# Antibody Fv design against ferrous iron transport protein A

The target was ferrous iron transport protein A from Neobittarella massiliensis.

Target sequence: MRAKELPARTLRDLRPGQSGRVGEVGGSGPLRTRLLELGLTPGVRVLVKKVAPFGDPIEISLRGYVLSLRKSQAQEITLAGR

Starting Fv, numbered sequentially along each chain: VH: EVKLQESGPSLVKPSQTLSLTCSVTGDSVSKGLWSWIRQFPGNRLEYMGFVSGAGITQYNPSLKSRISITRDTSKNQYYLDLNSVTTEDTAVYYCANGNLDYWGQGTTVTVSS VL: DIELTQSPATLSVTPGNSVSISCRASQSLYFGDDVYALFWYQQKSHESPRLLIKYADELQSGIPSRFSGSGSGTDFTLSINSVETEDLAVYFCQQGKTSPWTFGGGTKLEIK

Predicted structure:
């Protein structure tokens, strides 16, 4: 059993070098639509490459495809199990 | 259930452009990533590239700007154009989703004079 | 590019026995959090590839449990426990860490 401390809940919670599988993508509306259009769909694994000062933007890798997200976008993307 | 189906010509002459269509049902091309893969005689597989629902692309550098992958969200289709083909482009061409867990049946394209 | 070398190229097995197929990558496939971006596919004659294993050791939904994956770093193995006649196919590994994604050369499994 892994330690329960500090589990990442959303993509915003990951640090550089960590990865997570996308669970749910933000509620409804234009933000959700834009994230899905960029390829951030349930089940895809993303790796956090860099986080800028103050937490914005967050650079991620989507199987070698690099995106920059704001922390407000990343917090709308929940992480699924391993 | 997601289904992908390739269509296009089976014979293309050298120096022409190979153009293929992937028709998608059961999911929207406006979301996720959408791939093209080809398989040469002798079984070797080559990942060609993808287009996202937003129209962002990434291509295998081996195709040296000969490749273009586009989509039409209103038709729920995406496309491969490969310019200046040679006999070495003879292969089975597959469309597949971004996770490569759904593949089309493949279409054989022969490049010959 | 990350090269993937599969061994053996061909394998022949009696139904009920077990086999292992090796895939070696030219670079680590580490993708954070003890995850490795290595995938296994089955391709039967006249069919498209079918995803078996994701991220080195995750069985794809709908795939029989006699298939399993293992490995880390650069060395990965597909195992088939108690091979069945329908397992006649070519098996490919694929790395999803770095563009361009690349495939191994394939391993042909023959059933006796």
């Amino acid at each position: 059993m892994r330690a329960k401390e500090l589990p990442a809940r959303t993509l915003r919670d990951l640090r550089p070098g960590q990865s997570g599988r996308v669970g749910e993508v933000g509620g409804s509306g234009p933000l959700r639509t834009r994230l899905l259009e960029l390829g951030l769909t349930p089940g895809v694994r993303v790796l956090v490459k860099k986080v800028a000062p103050f937490g914005d933007p967050i650079e991620i890798s989507l199987r070698g495809y690099v995106l920059s997200l704001r922390k407000s976008q990343a917090q709308e993307i929940t992480l699924a199990g391993r | 259930e997601v289904k992908l189906q390739e269509s296009g010509p089976s014979l293309v002459k050298p120096s022409q452009t190979l153009s293929l269509t992937c028709s998608v049902t059961g999911d929207s091309v406006s979301k996720g990533l959408w791939s093209w893969i080809r398989q040469f005689p002798g079984n070797r597989l080559e990942y060609m590239g993808f287009v996202s629902g937003a129209g962002i692309t990434q291509y295998n550098p081996s195709l040296k700007s000969r490749i273009s992958i586009t989509r039409d969200t209103s038709k729920n289709q995406y496309y491969l154009d490969l310019n200046s083909v040679t006999t070495e482009d003879t292969a089975v061409y597959y469309c597949a989703n971004g996770n490569l867990d759904y593949w089309g049946q493949g279409t054989t394209v022969t490049v010959s004079s | 590019d990350i090269e993937l070398t599969q061994s053996p190229a061909t394998l022949s097995v009696t139904p009920g026995n077990s086999v292992s197929i090796s895939c070696r990558a030219s670079q680590s496939l580490y993708f954070g959090d003890d995850v490795y971006a290595l995938f296994w596919y089955q391709q039967k004659s006249h069919e498209s590839p079918r995803l078996l294993i994701k991220y080195a050791d995750e069985l794809q939904s709908g795939i029989p449990s006699r298939f399993s994956g293992s490995g880390s770093g650069t060395d990965f193995t597909l195992s088939i426990n108690s091979v069945e006649t329908e397992d006649l196919a070519v098996y490919f590994c694929q790395q999803g860490k770095t563009s361009p994604w690349t495939f191994g050369g394939g391993t042909k499994l023959e059933i006796k």

All structures and binding effects here were computed, and experiments would be needed to confirm them.

## Binder loops against the target's helix and strands

The first candidate, VH Gly32Ala, had weaker predicted binding than the starting baseline. In CDR-H1, the glycine had made a backbone-to-backbone hydrogen bond with Leu36 of a target helix. Alanine only grazed target Leu36 and Thr41, and VH Ile56 lost its packing on target Tyr65. So close an approach probably left little room for a side chain.

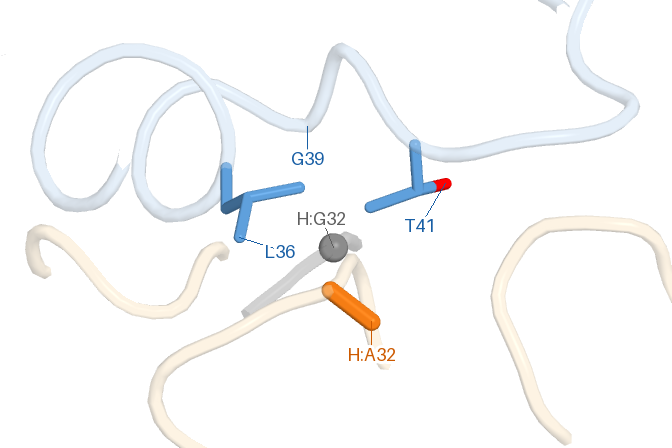
VH Gly32Ala near target Leu36, Gly39 and Thr41, with the old side chain gray, the new one orange and target residues blue. Dashes in these pictures mark polar contacts in a single prediction; the text counts only contacts that most of the models share.

VL Gly32Phe, in CDR-L1, was computed to be strongly unfavorable. This glycine's backbone had hydrogen-bonded to Ser19 on a target strand. With phenylalanine the complex could not be modelled reliably, perhaps because the loop could not accommodate a side chain there.

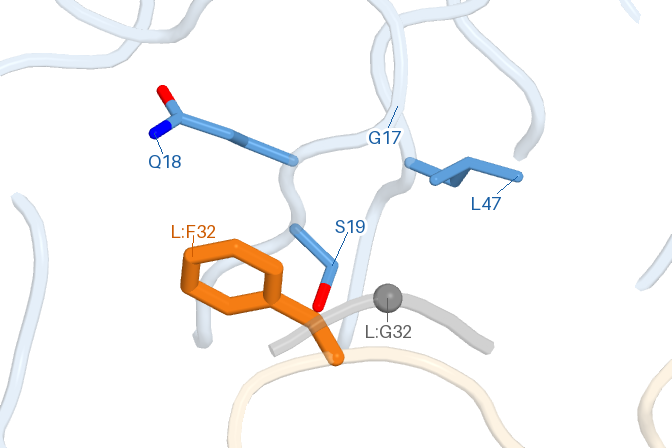
VL Gly32Phe with target Gly17, Gln18, Ser19 and Leu47.

VH Asn99Ile left predicted binding about level. The CDR-H3 asparagine had only brushed target Val44 and Arg63. The isoleucine's backbone bonded to Arg63, but neighboring VH Gly98 lost its equivalent bond, so the contact essentially moved along by one residue.

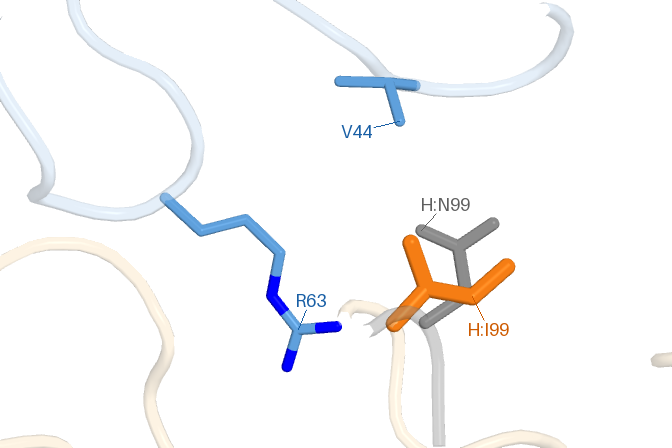
VH Asn99Ile with target Val44 and Arg63.

The predicted effect of VH Ala54Pro was sharply negative. The CDR-H2 alanine had packed on target Glu37 and shared a backbone hydrogen bond with it, whereas the proline candidate had no dependable pose. Proline lacks an amide hydrogen and restricts the backbone, and either could have disrupted this loop.

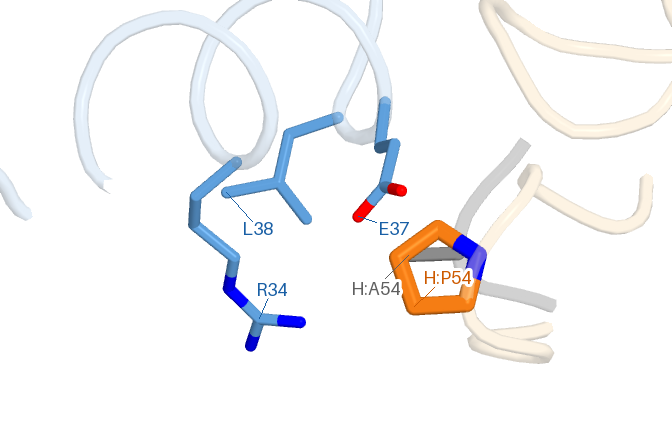
VH Ala54Pro with target Arg34, Glu37 and Leu38.

VL Gly32Ala was far inferior by the score. Alanine made only glancing contacts, and the backbone bonds from VL positions 31 and 32 to target Ser19 disappeared. New bonds from VL Asp33 to Ser19 evidently did not compensate. That even a methyl group cost so much suggested a need for glycine's compactness or backbone freedom.

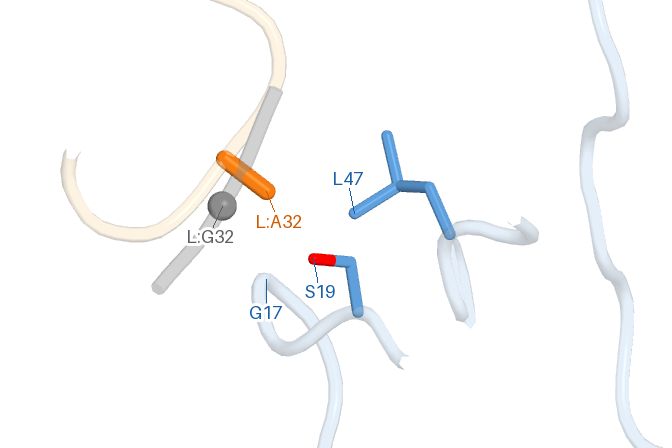
VL Gly32Ala with target Gly17, Ser19 and Leu47.

## Around target Arg45 and Tyr65

VL Tyr55Phe gave stronger predicted binding and became the baseline. Both rings packed on target Arg45 from CDR-L2, so the contacts did not explain the gain. Possibly the hydroxyl had been partly shielded from water without finding a partner.

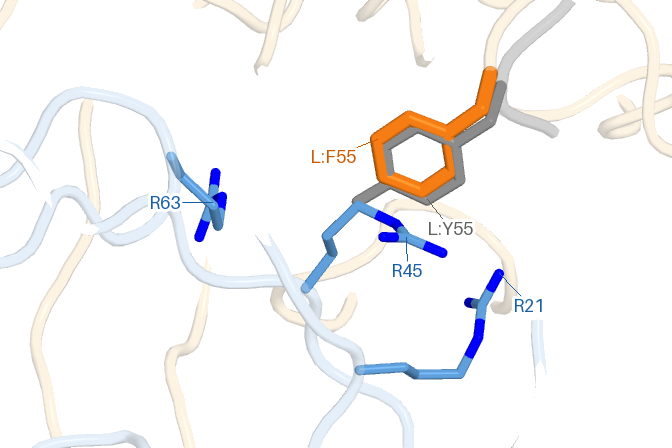
VL Tyr55Phe with target Arg21, Arg45 and Arg63.

Together, VH Leu33Tyr and VL Gly32His were expected to hurt badly. The leucine had packed on target Gly39 and Arg63, and the glycine had bonded to target Ser19, but the candidate could not be placed with confidence. Given the earlier results at VL position 32, the histidine might have been enough to cause this, leaving the tyrosine's effect unknown.

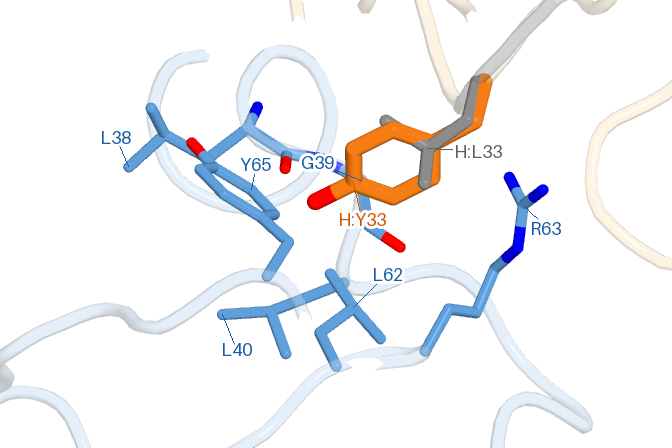
VH Leu33Tyr laid onto the earlier design's pose, with target residues including Gly39, Leu62, Arg63 and Tyr65.

VH Ser52Asn with VL Lys97Ala was superior by the score, and both were carried forward. In CDR-H2, serine had bonded to the backbone of target Glu37. The longer asparagine instead bonded to the backbone of target Leu38, packed on that residue and also bonded to target Tyr65, a suitable role for an amide that both donates and accepts hydrogen bonds. In CDR-L3, alanine removed a positive charge that had lain loosely near target Arg63.

Elsewhere, VH Asn99 gained a backbone bond to target Arg63, and VL Asp33 bonded to the backbone of target Gly17 and Ser19, while VL Gly32 lost its Ser19 bond. Neither change could be credited separately.

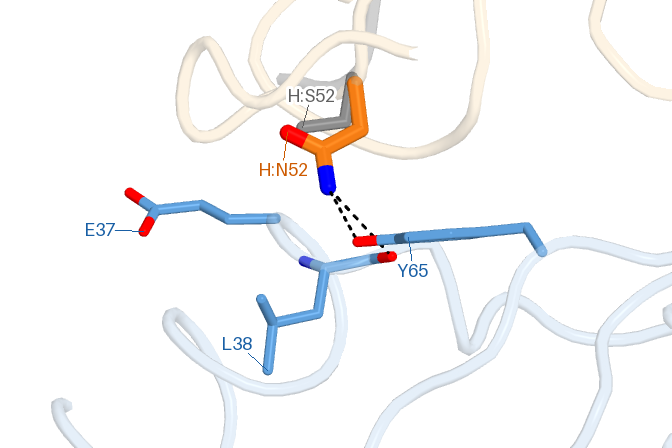
VH Ser52Asn with target Glu37, Leu38 and Tyr65.

## CDR-L2 and the CDR3 loops

VL Ala97Glu was computed to be roughly neutral. Like alanine, glutamate merely skimmed target Gly64, and its charge found no salt-bridge partner.

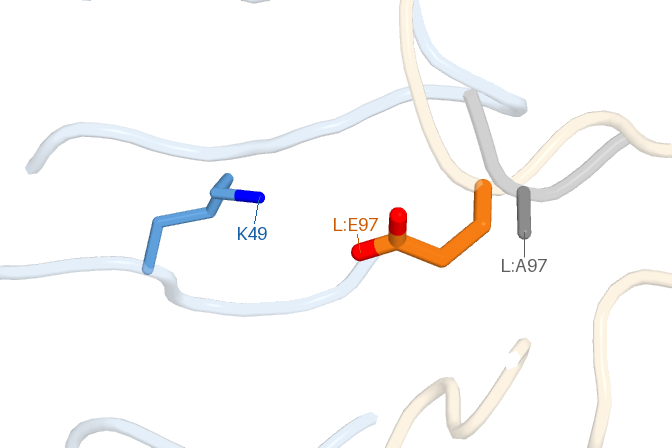
VL Ala97Glu with target Lys49.

Predicted binding also held steady with VL Glu58Met. The glutamate's salt bridge to target Arg21 gave way to a faint contact with target Arg45. However, framework VL Lys54 no longer sat close to Arg21, so relief from that repulsion may have offset the loss.

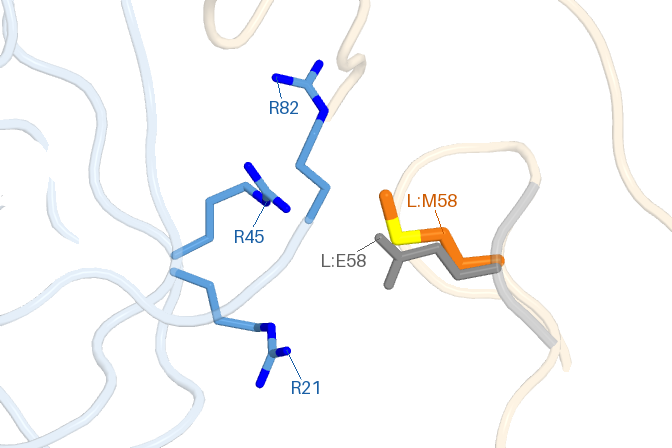
VL Glu58Met with target Arg21, Arg45 and Arg82.

VH Leu100Phe made little difference to the score. Leucine had scarcely reached target Arg63 from CDR-H3, and the larger ring made no lasting target contact.

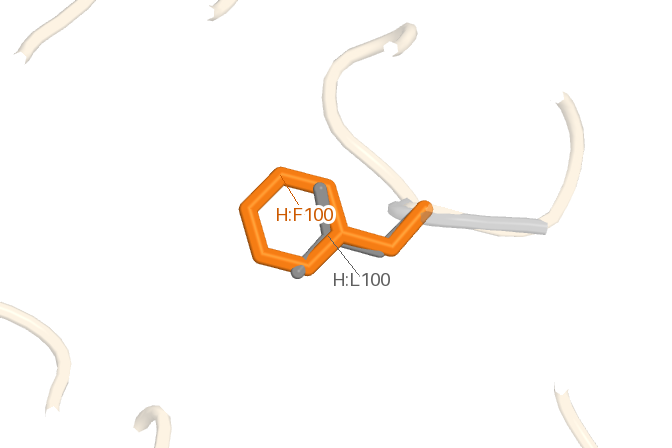
VH Leu100Phe, with no target residue close enough to be drawn.

VL Asp57Ala was expected neither to help nor to hurt. The aspartate had formed a salt bridge with target Arg82 in the starting design, but hardly reached it in this baseline. Alanine, with no stable target contact, therefore gave up little.

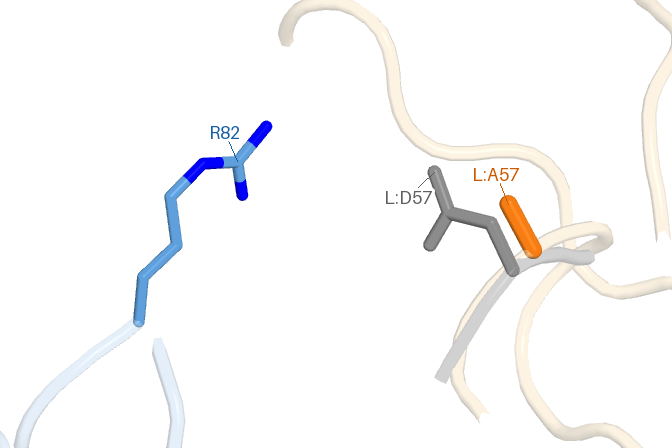
VL Asp57Ala with target Arg82.

The predicted effect of VL Trp101Gln was positive, and it joined the baseline. The CDR-L3 tryptophan had packed on target Arg63 and bonded to its backbone. Glutamine kept the packing and bonded to the arginine's side chain, plausibly because its amide oxygen offered an acceptor that tryptophan lacks. VL Tyr30 also gained a bond to the backbone of target Gly17 and VL Ser99 packed on target Gly64, although VL Phe31 stopped packing on Arg63.

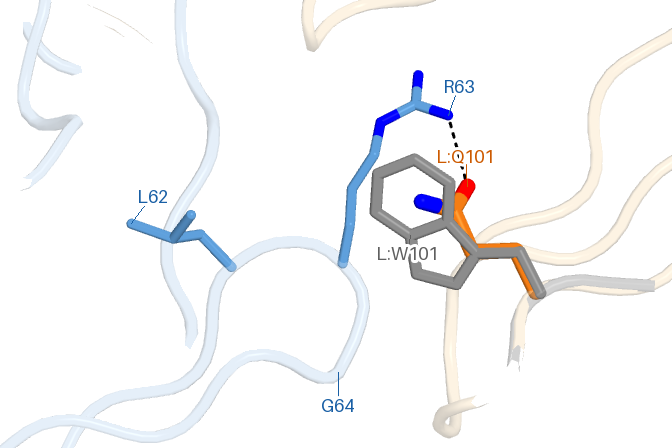
VL Trp101Gln with target Leu62, Arg63 and Gly64.

## The target helix and the VL loops

VH Gly53Lys combined with VL Ala97Glu gave much weaker predicted binding. Lysine packed on target Glu37 and formed a salt bridge with it, but the glycine's backbone bond to that residue was gone, as was the bond from VH Asn52 to target Tyr65. The new glutamate remained peripheral and had been neutral on an earlier baseline. Suspicion thus fell on the lysine, whose salt bridge was probably a poor trade for the close backbone fit.

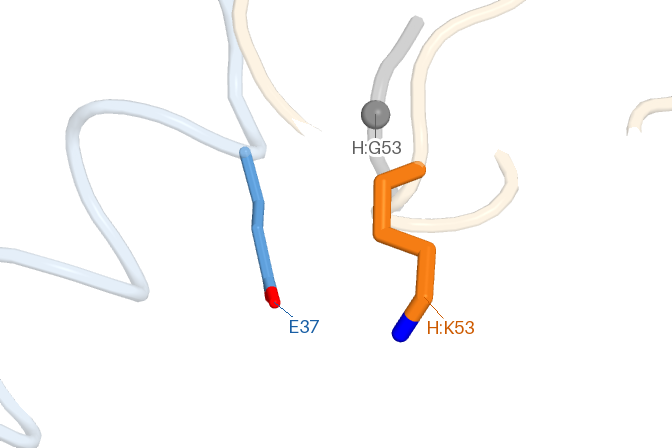
VH Gly53Lys with target Glu37.

The pairing of VH Gly32Tyr and VH Asn99Ile was computed to be highly unfavorable. Both positions kept their backbone bonds, to target Leu36 and Arg63 respectively, and tyrosine added packing on target Thr41. Farther away, some bonds formed, but VH Asn52 lost its bond to target Leu38, and VL Tyr30 and Asp33 lost theirs to target Gly17. Since isoleucine had been tolerated earlier, the likelier cause was tyrosine's bulk shifting the Fv.

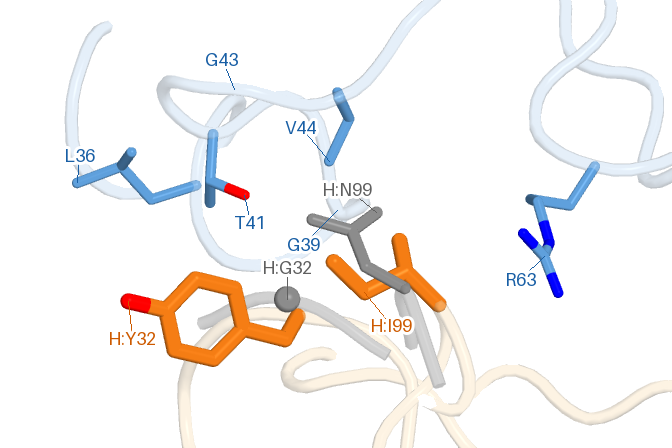
VH Gly32Tyr and VH Asn99Ile with target residues including Leu36, Thr41, Val44 and Arg63.

VH Ser30Asp plus VL Phe55Asn had no appreciable predicted effect. Aspartate, like serine, only grazed target Glu37. Asparagine gave up the ring's packing on target Arg45, while CDR-L1 traded its bonds to target Gly17 for one to Ser19. Unless the changes offset each other, the ring was dispensable, which would fit the earlier gain coming from removal of the tyrosine hydroxyl.

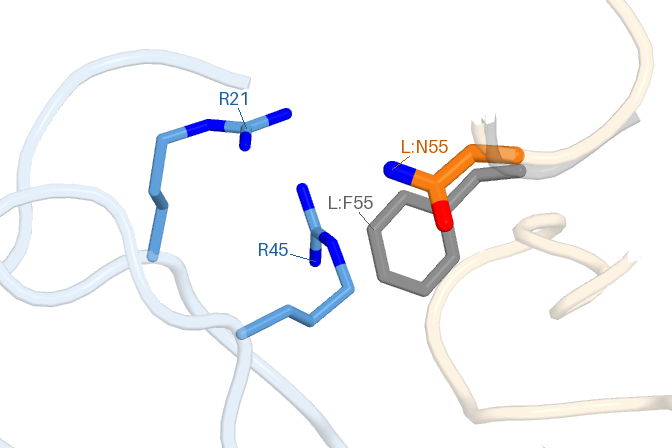
VL Phe55Asn with target Arg21 and Arg45.

With VL Gly32His and VL Phe39Glu, the candidate was far inferior by the score. Where glycine had touched lightly, histidine packed along target Gly17 to Ser19 and bonded to the Gly17 backbone. Glutamate replaced phenylalanine's packing on target Arg63 with a salt bridge. Meanwhile, VH Asn99 lost its bond to Arg63 and VL Tyr30 its bond to Gly17. The contacts alone did not account for so large a drop, and the changes could not be separated, but the result matched every other replacement of this glycine.

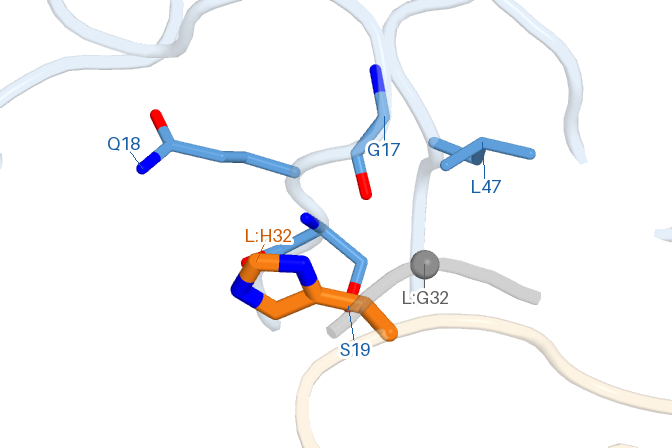
VL Gly32His with target Gly17, Gln18, Ser19 and Leu47.

## What the target wants from a binder

The best design carried VH Ser52Asn with VL Tyr55Phe, Lys97Ala and Trp101Gln. It was far superior to the start by the score, and its interface was modelled with confidence.

Final sequence: VH: EVKLQESGPSLVKPSQTLSLTCSVTGDSVSKGLWSWIRQFPGNRLEYMGFVNGAGITQYNPSLKSRISITRDTSKNQYYLDLNSVTTEDTAVYYCANGNLDYWGQGTTVTVSS VL: DIELTQSPATLSVTPGNSVSISCRASQSLYFGDDVYALFWYQQKSHESPRLLIKFADELQSGIPSRFSGSGSGTDFTLSINSVETEDLAVYFCQQGATSPQTFGGGTKLEIK

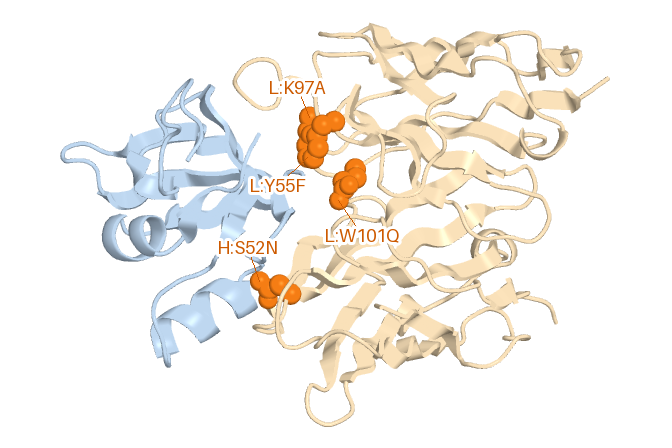
The final complex, with the target pale blue, the binder pale orange and side chains that differ from the start as orange spheres.

At the target's Leu36 to Leu38 helix, the predictions favored small residues that allowed backbone bonding: VH Gly32, Gly53 and Ala54. Beside them, the amide of VH Asn52 linked target Leu38 and Tyr65, with VH Leu33 and Phe50 packing on the tyrosine. Along target Gly17 to Ser19, they favored glycine at VL position 32, flanked by hydrogen bonds from VL Tyr30, Phe31 and Asp33. Target Arg63 was best served by the amide of VL Gln101, alongside the VL Phe39 ring and the VH Asn99 backbone. Near target Arg45, phenylalanine was preferred to tyrosine at VL position 55, though a ring did not appear essential.

The predictions argued against replacing those glycines or putting proline at VH position 54. Charge pairing offered little: removing the salt bridge to target Arg21 was neutral, and both candidates that added one elsewhere, each also replacing a glycine, fared far worse.